The site on this hemerythrin-like domain-containing protein from Bacteroidota poses a problem of mixed chemistry. Its helices present hydrophobic side chains among lysines and arginines, and a neighboring loop adds prolines and polar groups. A binder has to cover the greasy surface without stranding those charges and hydrogen-bonding groups away from water.

The target sequence is: MSKTLHQFFENDHRQIDLFLKKALKQPGGIELNYYHQFRSRLLRHIKMEEKLLFPTAKKVNPELITELIPKYRLDHGAITALMVPVPTLSLLKVIRYILKKHNIAEEETGGLYEICESLTQGQTQELLEELRATKEVPVHPPNTIPLALEAAKRALLRAGYDYHEIVSIAE

The starting design is a 66-residue minibinder, two helices joined by a loop: MTLEEIEERLRMAIANLETARGLIMDPGEEDQGEDGNSPAADLLEPFHQVLRFMKKELREYLKKNQ

All the structures and binding effects here are predicted by computation, and none is measured in a laboratory. Each design is compared with the working design, the best one so far.

## Design 1: A20L and L43E

Together, A20L and L43E are predicted to weaken binding sharply. The binder's Leu43, on helix 2, rests against target Arg73 and Leu74, while its Ala20, on helix 1, grazes target Thr80. The variant cannot be placed reliably on the target. Glutamate may spoil a hydrophobic contact, or leucine may crowd position 20, but the two effects cannot be separated.

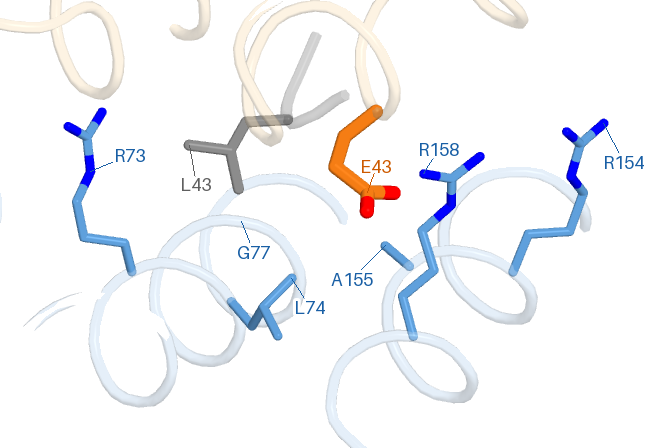
L43E is shown with the old side chain in gray, the new one in orange, and target residues including Arg73, Leu74 and Arg158 in blue. Only one of the repeated predictions is pictured each time, with dashes for its possible hydrogen bonds; the description keeps to bonds found in a majority of the models.

## Design 2: L23E

The L23E variant's predicted affinity falls steeply. Leu23, on binder helix 1, nestles among the target's Leu43, Lys47 and Val137. Glutamate gives no dependable model of the complex, which suggests that the nearby lysine cannot repay the cost of putting a charge in these largely nonpolar surroundings.

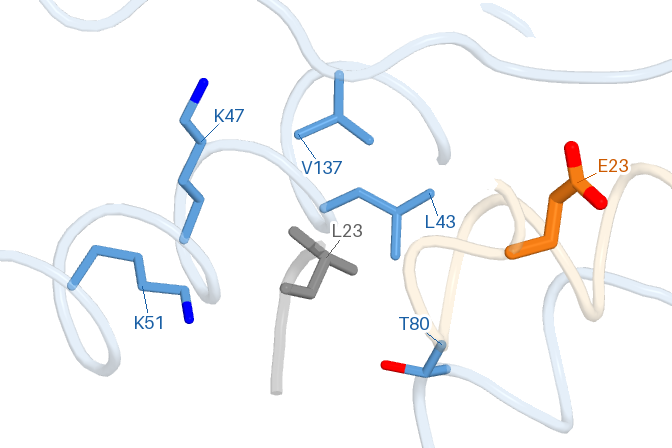
L23E is overlaid on the earlier design's pose, near target Leu43, Lys47 and Val137.

## Design 3: Q49K

What Q49K does, basically, is reduce predicted binding. Gln49, on binder helix 2, only brushes target Leu147, Ala151 and Arg154. Repulsion between lysine and that arginine is plausible, although the variant's placement is too uncertain to show it.

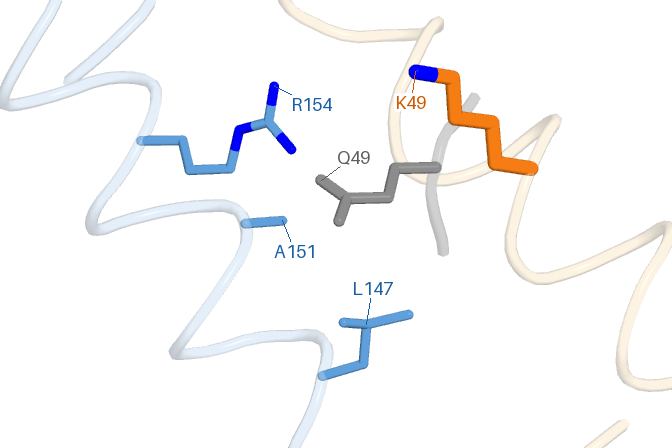
Q49K is overlaid on the earlier design's pose, beside target Leu147, Ala151 and Arg154.

## Design 4: D42I and E45R

D42I with E45R strengthens modelled binding, and the pair enters the working design. On binder helix 2, Asp42 makes a backbone hydrogen bond to target Arg158, whereas isoleucine only skims that arginine and target Leu74. Binder Glu45 has a glancing contact with the same arginine, and its replacement brings two positive charges close together.

Elsewhere, binder Gln49 gains a hydrogen bond to target Arg154, while binder Thr19 loses one to target His140. These contacts do not readily explain the gain, and neither swap can take the credit alone.

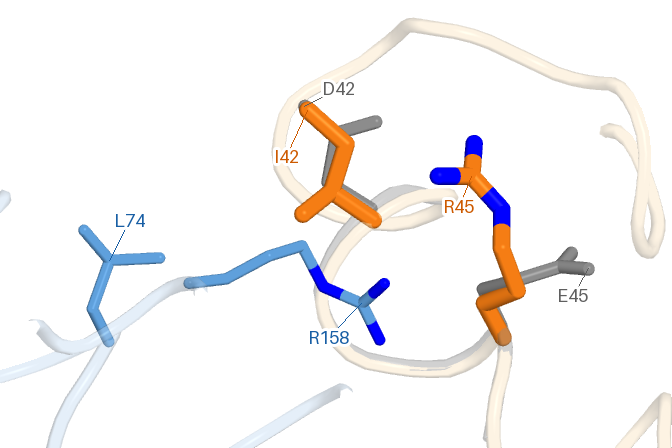
D42I and E45R are shown with target Leu74 and Arg158.

## Design 5: D26P

The D26P variant's computed affinity drops greatly. Asp26, in the binder's loop, forms a salt bridge with target Arg73, and with proline there is no convincing bound arrangement. Proline removes the charge and restricts the backbone, and either could matter.

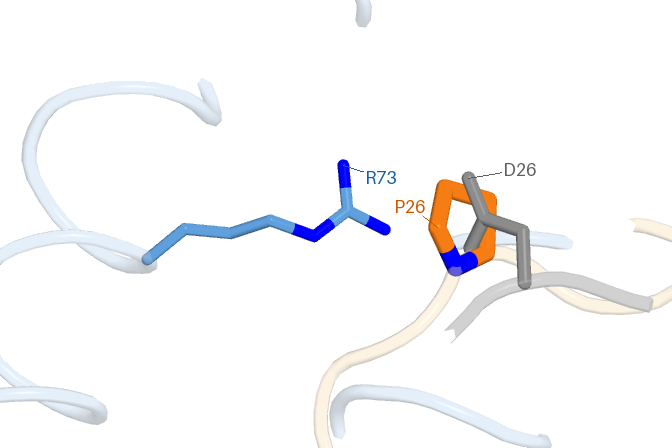
D26P is shown beside target Arg73.

## Design 6: D26Y

What D26Y does is cut predicted binding severely. Tyrosine allows more backbone freedom than proline, yet it too gives up the salt bridge to target Arg73 and leaves the docking uncertain. The loop probably benefits from aspartate's charge or small size.

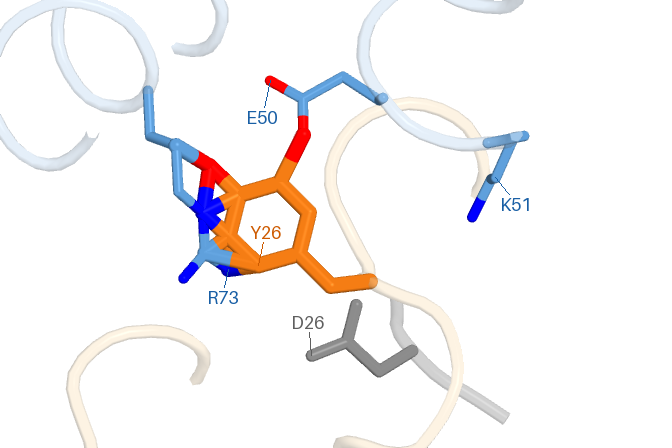
D26Y is shown with target Glu50, Lys51 and Arg73.

## Design 7: R9L

R9L is expected to weaken binding greatly. Arg9, on binder helix 1, hydrogen-bonds to Thr144 and lies against Ile145 in the target's loop. The leucine variant has no well-defined position on the target. Its side chain is greasy but cannot hydrogen-bond, so the polar contact may be what is missing.

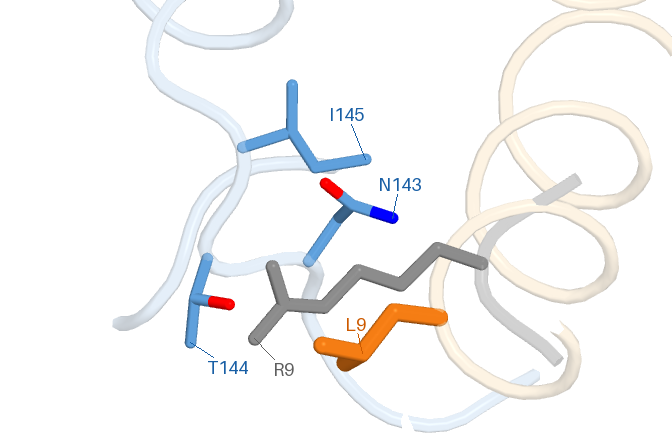
R9L is shown against target Asn143, Thr144 and Ile145.

## Design 8: M12L

The M12L variant's predicted affinity rises greatly, and the swap is carried forward. At this position on binder helix 1, methionine and leucine both sit against target Pro141. What changes is that binder Thr19 recovers its hydrogen bond to target His140. The branched, less flexible leucine may seat the helix better along the target's loop, though the contacts only partly account for so large a gain.

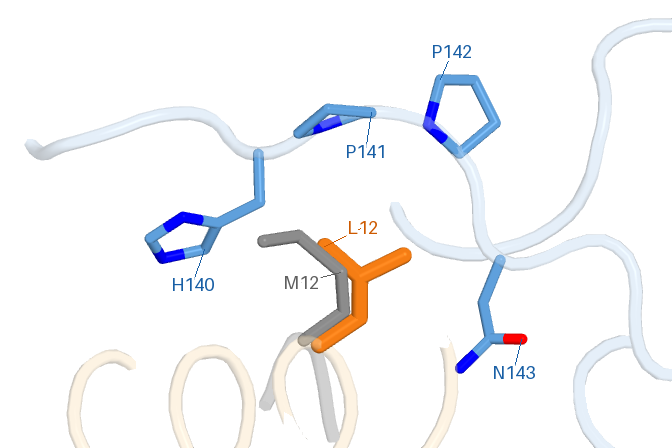
M12L is shown alongside target His140, Pro141, Pro142 and Asn143.

## Design 9: R9Y

The effect of R9Y is a large reduction in modelled binding. Binder Arg9 lies along target Asn143, Thr144 and Ile145, hydrogen-bonding to the threonine, whereas tyrosine yields no trustworthy complex. Tyrosine can hydrogen-bond too, but its rigid ring may be unable to bring the hydroxyl where a flexible side chain reaches.

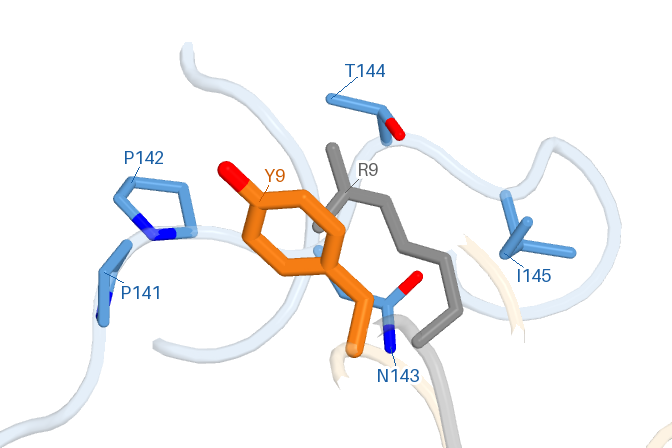
R9Y is shown beside the target stretch from Pro141 to Ile145.

## Design 10: I24F

I24F is predicted to strengthen binding, and it joins the working design. Ile24, at the end of binder helix 1, contributes a backbone hydrogen bond to target Arg73. Phenylalanine keeps that bond and adds contact with target Ile46, Glu50, His76, Gly77 and Thr80, while binder Leu23 loses touch with target Ile46. The ring appears to fill space between target helices, where the glycine's lack of a side chain would leave room.

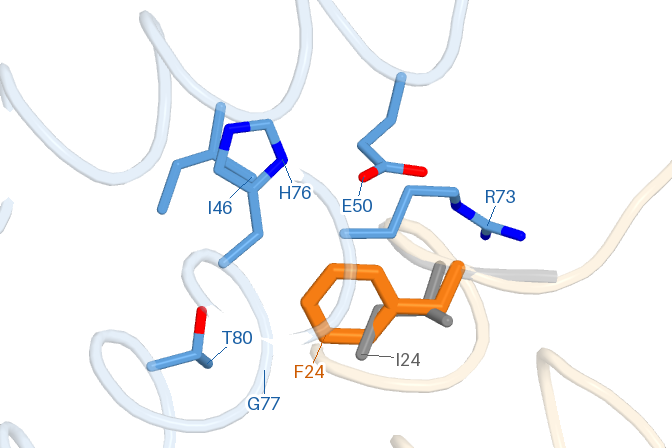
I24F is shown among target Ile46, Glu50, Arg73, His76, Gly77 and Thr80.

## Design 11: D26N and P46I

With D26N and P46I, computed affinity decreases sharply. In the working design, binder Asp26 no longer has a persistent target contact, while asparagine there hydrogen-bonds to the backbone of target Glu50. At position 46 on binder helix 2, proline and isoleucine both meet target Ala81 and Ala151.

The binder's Glu29 and Pro39 gain contacts with target Arg73, and its Asn37 bonds to target Arg158, but its Arg9 and Leu12 let go of target Asn143. A looser hold on the target's loop may be the cost, and either swap could be responsible.

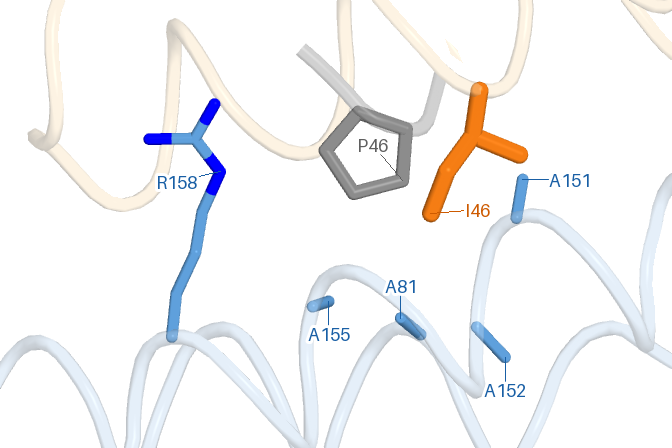
P46I is shown with target residues including Ala81, Ala151 and Ala155.

## Design 12: E18K

What E18K does, basically, is leave predicted binding as it was, and it is not kept. Neither side chain makes lasting contact with the target, so this position on binder helix 1 probably faces solvent. A new contact between binder Met1 and target Ile145 brings no evident benefit.

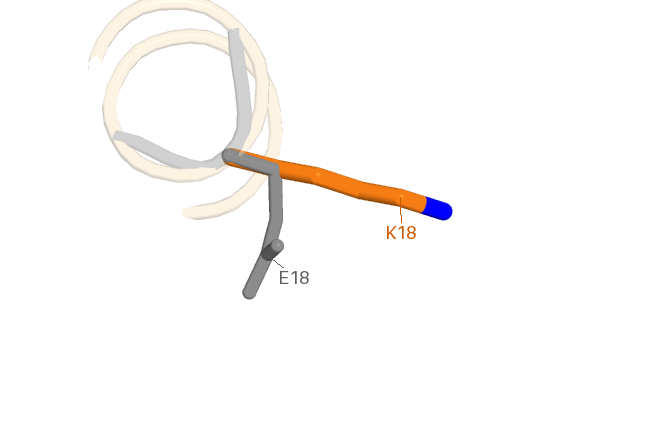
E18K is shown with no target residue near enough to draw.

## Design 13: F24R

F24R greatly weakens modelled binding. The ring's contacts around target Gly77 disappear, along with the backbone bond to target Arg73. The binder docks differently, with its new arginine just grazing target Lys47 and Lys51. A positive charge is presumably a poor substitute for a nonpolar ring on a patch bordered by basic residues.

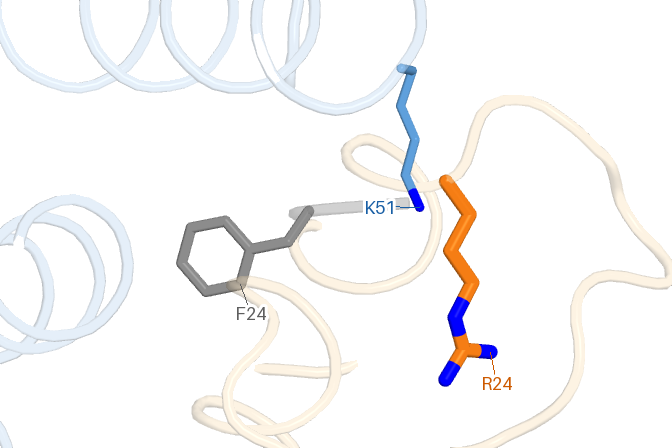
F24R is shown near target Lys51, with the old binder superimposed on the new pose.

## Design 14: P39E

The P39E variant's expected affinity is far lower. Pro39, early in binder helix 2, makes only slight contact with target Arg73, and the glutamate variant cannot be docked with confidence. So light a contact does not explain the loss, though proline may help set the local backbone shape.

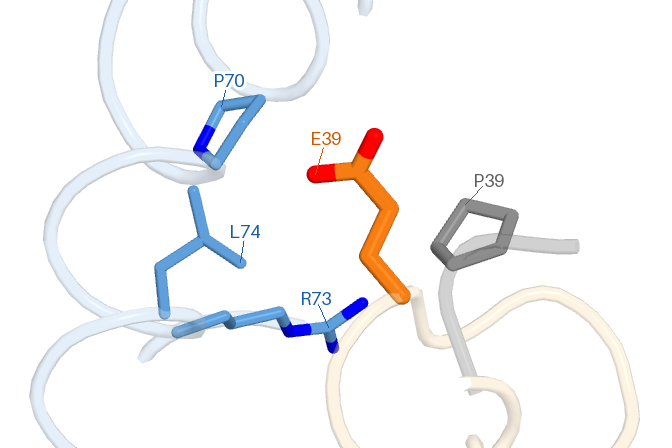
P39E is shown with target Pro70, Arg73 and Leu74.

## Design 15: R9Q and Q49E

The net effect of R9Q and Q49E is to leave predicted binding about where it was, so neither is adopted. Like arginine, binder Gln9 hydrogen-bonds to target Thr144 and leans on Ile145. It adds a bond to the threonine's backbone, but both it and binder Leu12 lose contact with target Asn143.

At binder position 49, glutamate turns the hydrogen bond with target Arg154 into a salt bridge and settles against target Ala151. Both swaps may be neutral, or one may offset the other.

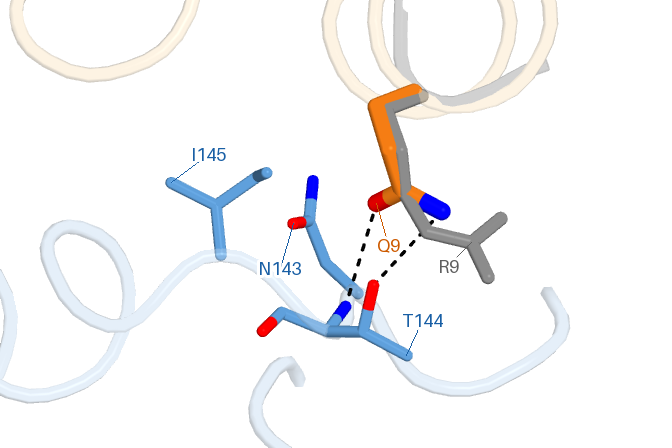
R9Q is shown against target Asn143, Thr144 and Ile145.

## Design 16: A15L

A15L leaves computed binding essentially unchanged, and the working design keeps alanine. Ala15, on binder helix 1, touches target His140 and makes a backbone hydrogen bond to it. Leucine retains the contact without the bond, and binder Met1 picks up target Ile145. There seems to be room for extra bulk here, but no reward.

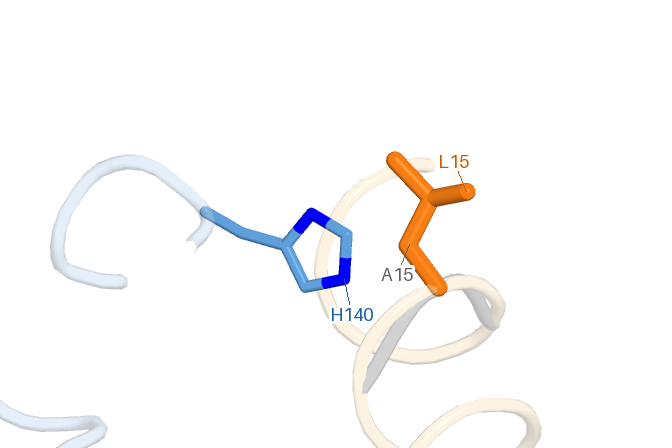
A15L is shown beside target His140.

## Design 17: F24K and M25Y

With F24K and M25Y, predicted affinity falls steeply. The binder sits differently, and its Lys24 trades the ring's broad contact for a light touch on target Lys47 and Lys51. In the binder's loop, Met25 makes a backbone hydrogen bond to target Lys51, whereas tyrosine finds no stable partner. The resemblance to F24R suggests that losing the ring matters, but M25Y may contribute too.

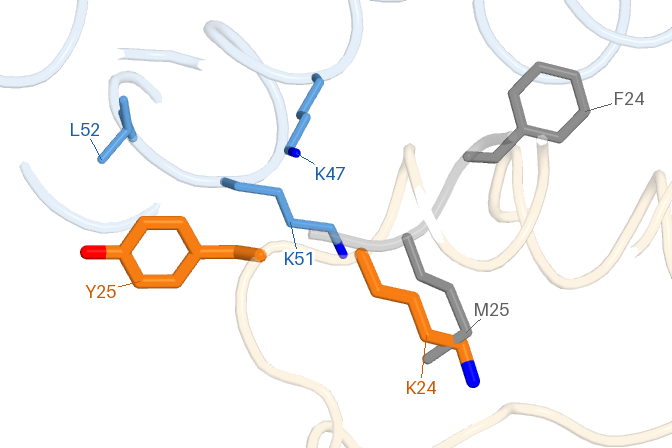
F24K and M25Y are shown near target Lys47, Lys51 and Leu52, with the old binder superimposed on the new pose.

## What the target asks of a binder

The best overall is design 10, which carries M12L, I24F, D42I and E45R. It is predicted to bind far better than the start, and its interface is modelled with confidence.

Its sequence is: MTLEEIEERLRLAIANLETARGLFMDPGEEDQGEDGNSPAAILLRPFHQVLRFMKKELREYLKKNQ

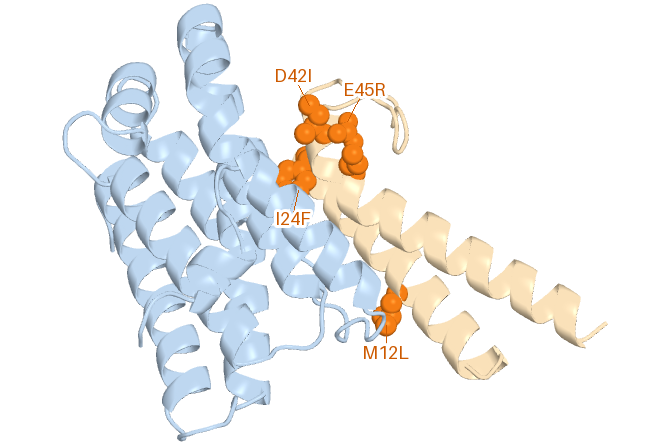
The final complex is shown with the target in pale blue, the binder in pale orange, and side chains that differ from the start as orange spheres.

Against the target's helices, the predictions favor hydrophobic binder side chains, with phenylalanine at 24 and leucine at 23. The binder's Leu43, Pro46, Phe47, Val50, Phe53 and Met54 extend that nonpolar face, although none is tested alone. Ile42 and Arg45 on the binder are favored as a pair, for unclear reasons.

Along the target's loop, the predictions favor leucine at binder position 12 and a flexible hydrogen-bonding side chain at 9, either arginine or, at least alongside Q49E, glutamine. The binder's Ala15 and Thr19 hold target His140. Facing target Arg154, binder position 49 suits glutamine or possibly glutamate. Leucine at 15 and lysine at 18 are tolerated without gain.

The changes to avoid in the binder, on these predictions, are a negative charge at 23, a positive charge at 24 or 49, and leucine or tyrosine at 9. Its Asp26 and Pro39 are also best left in place, even though neither makes much contact in the final model.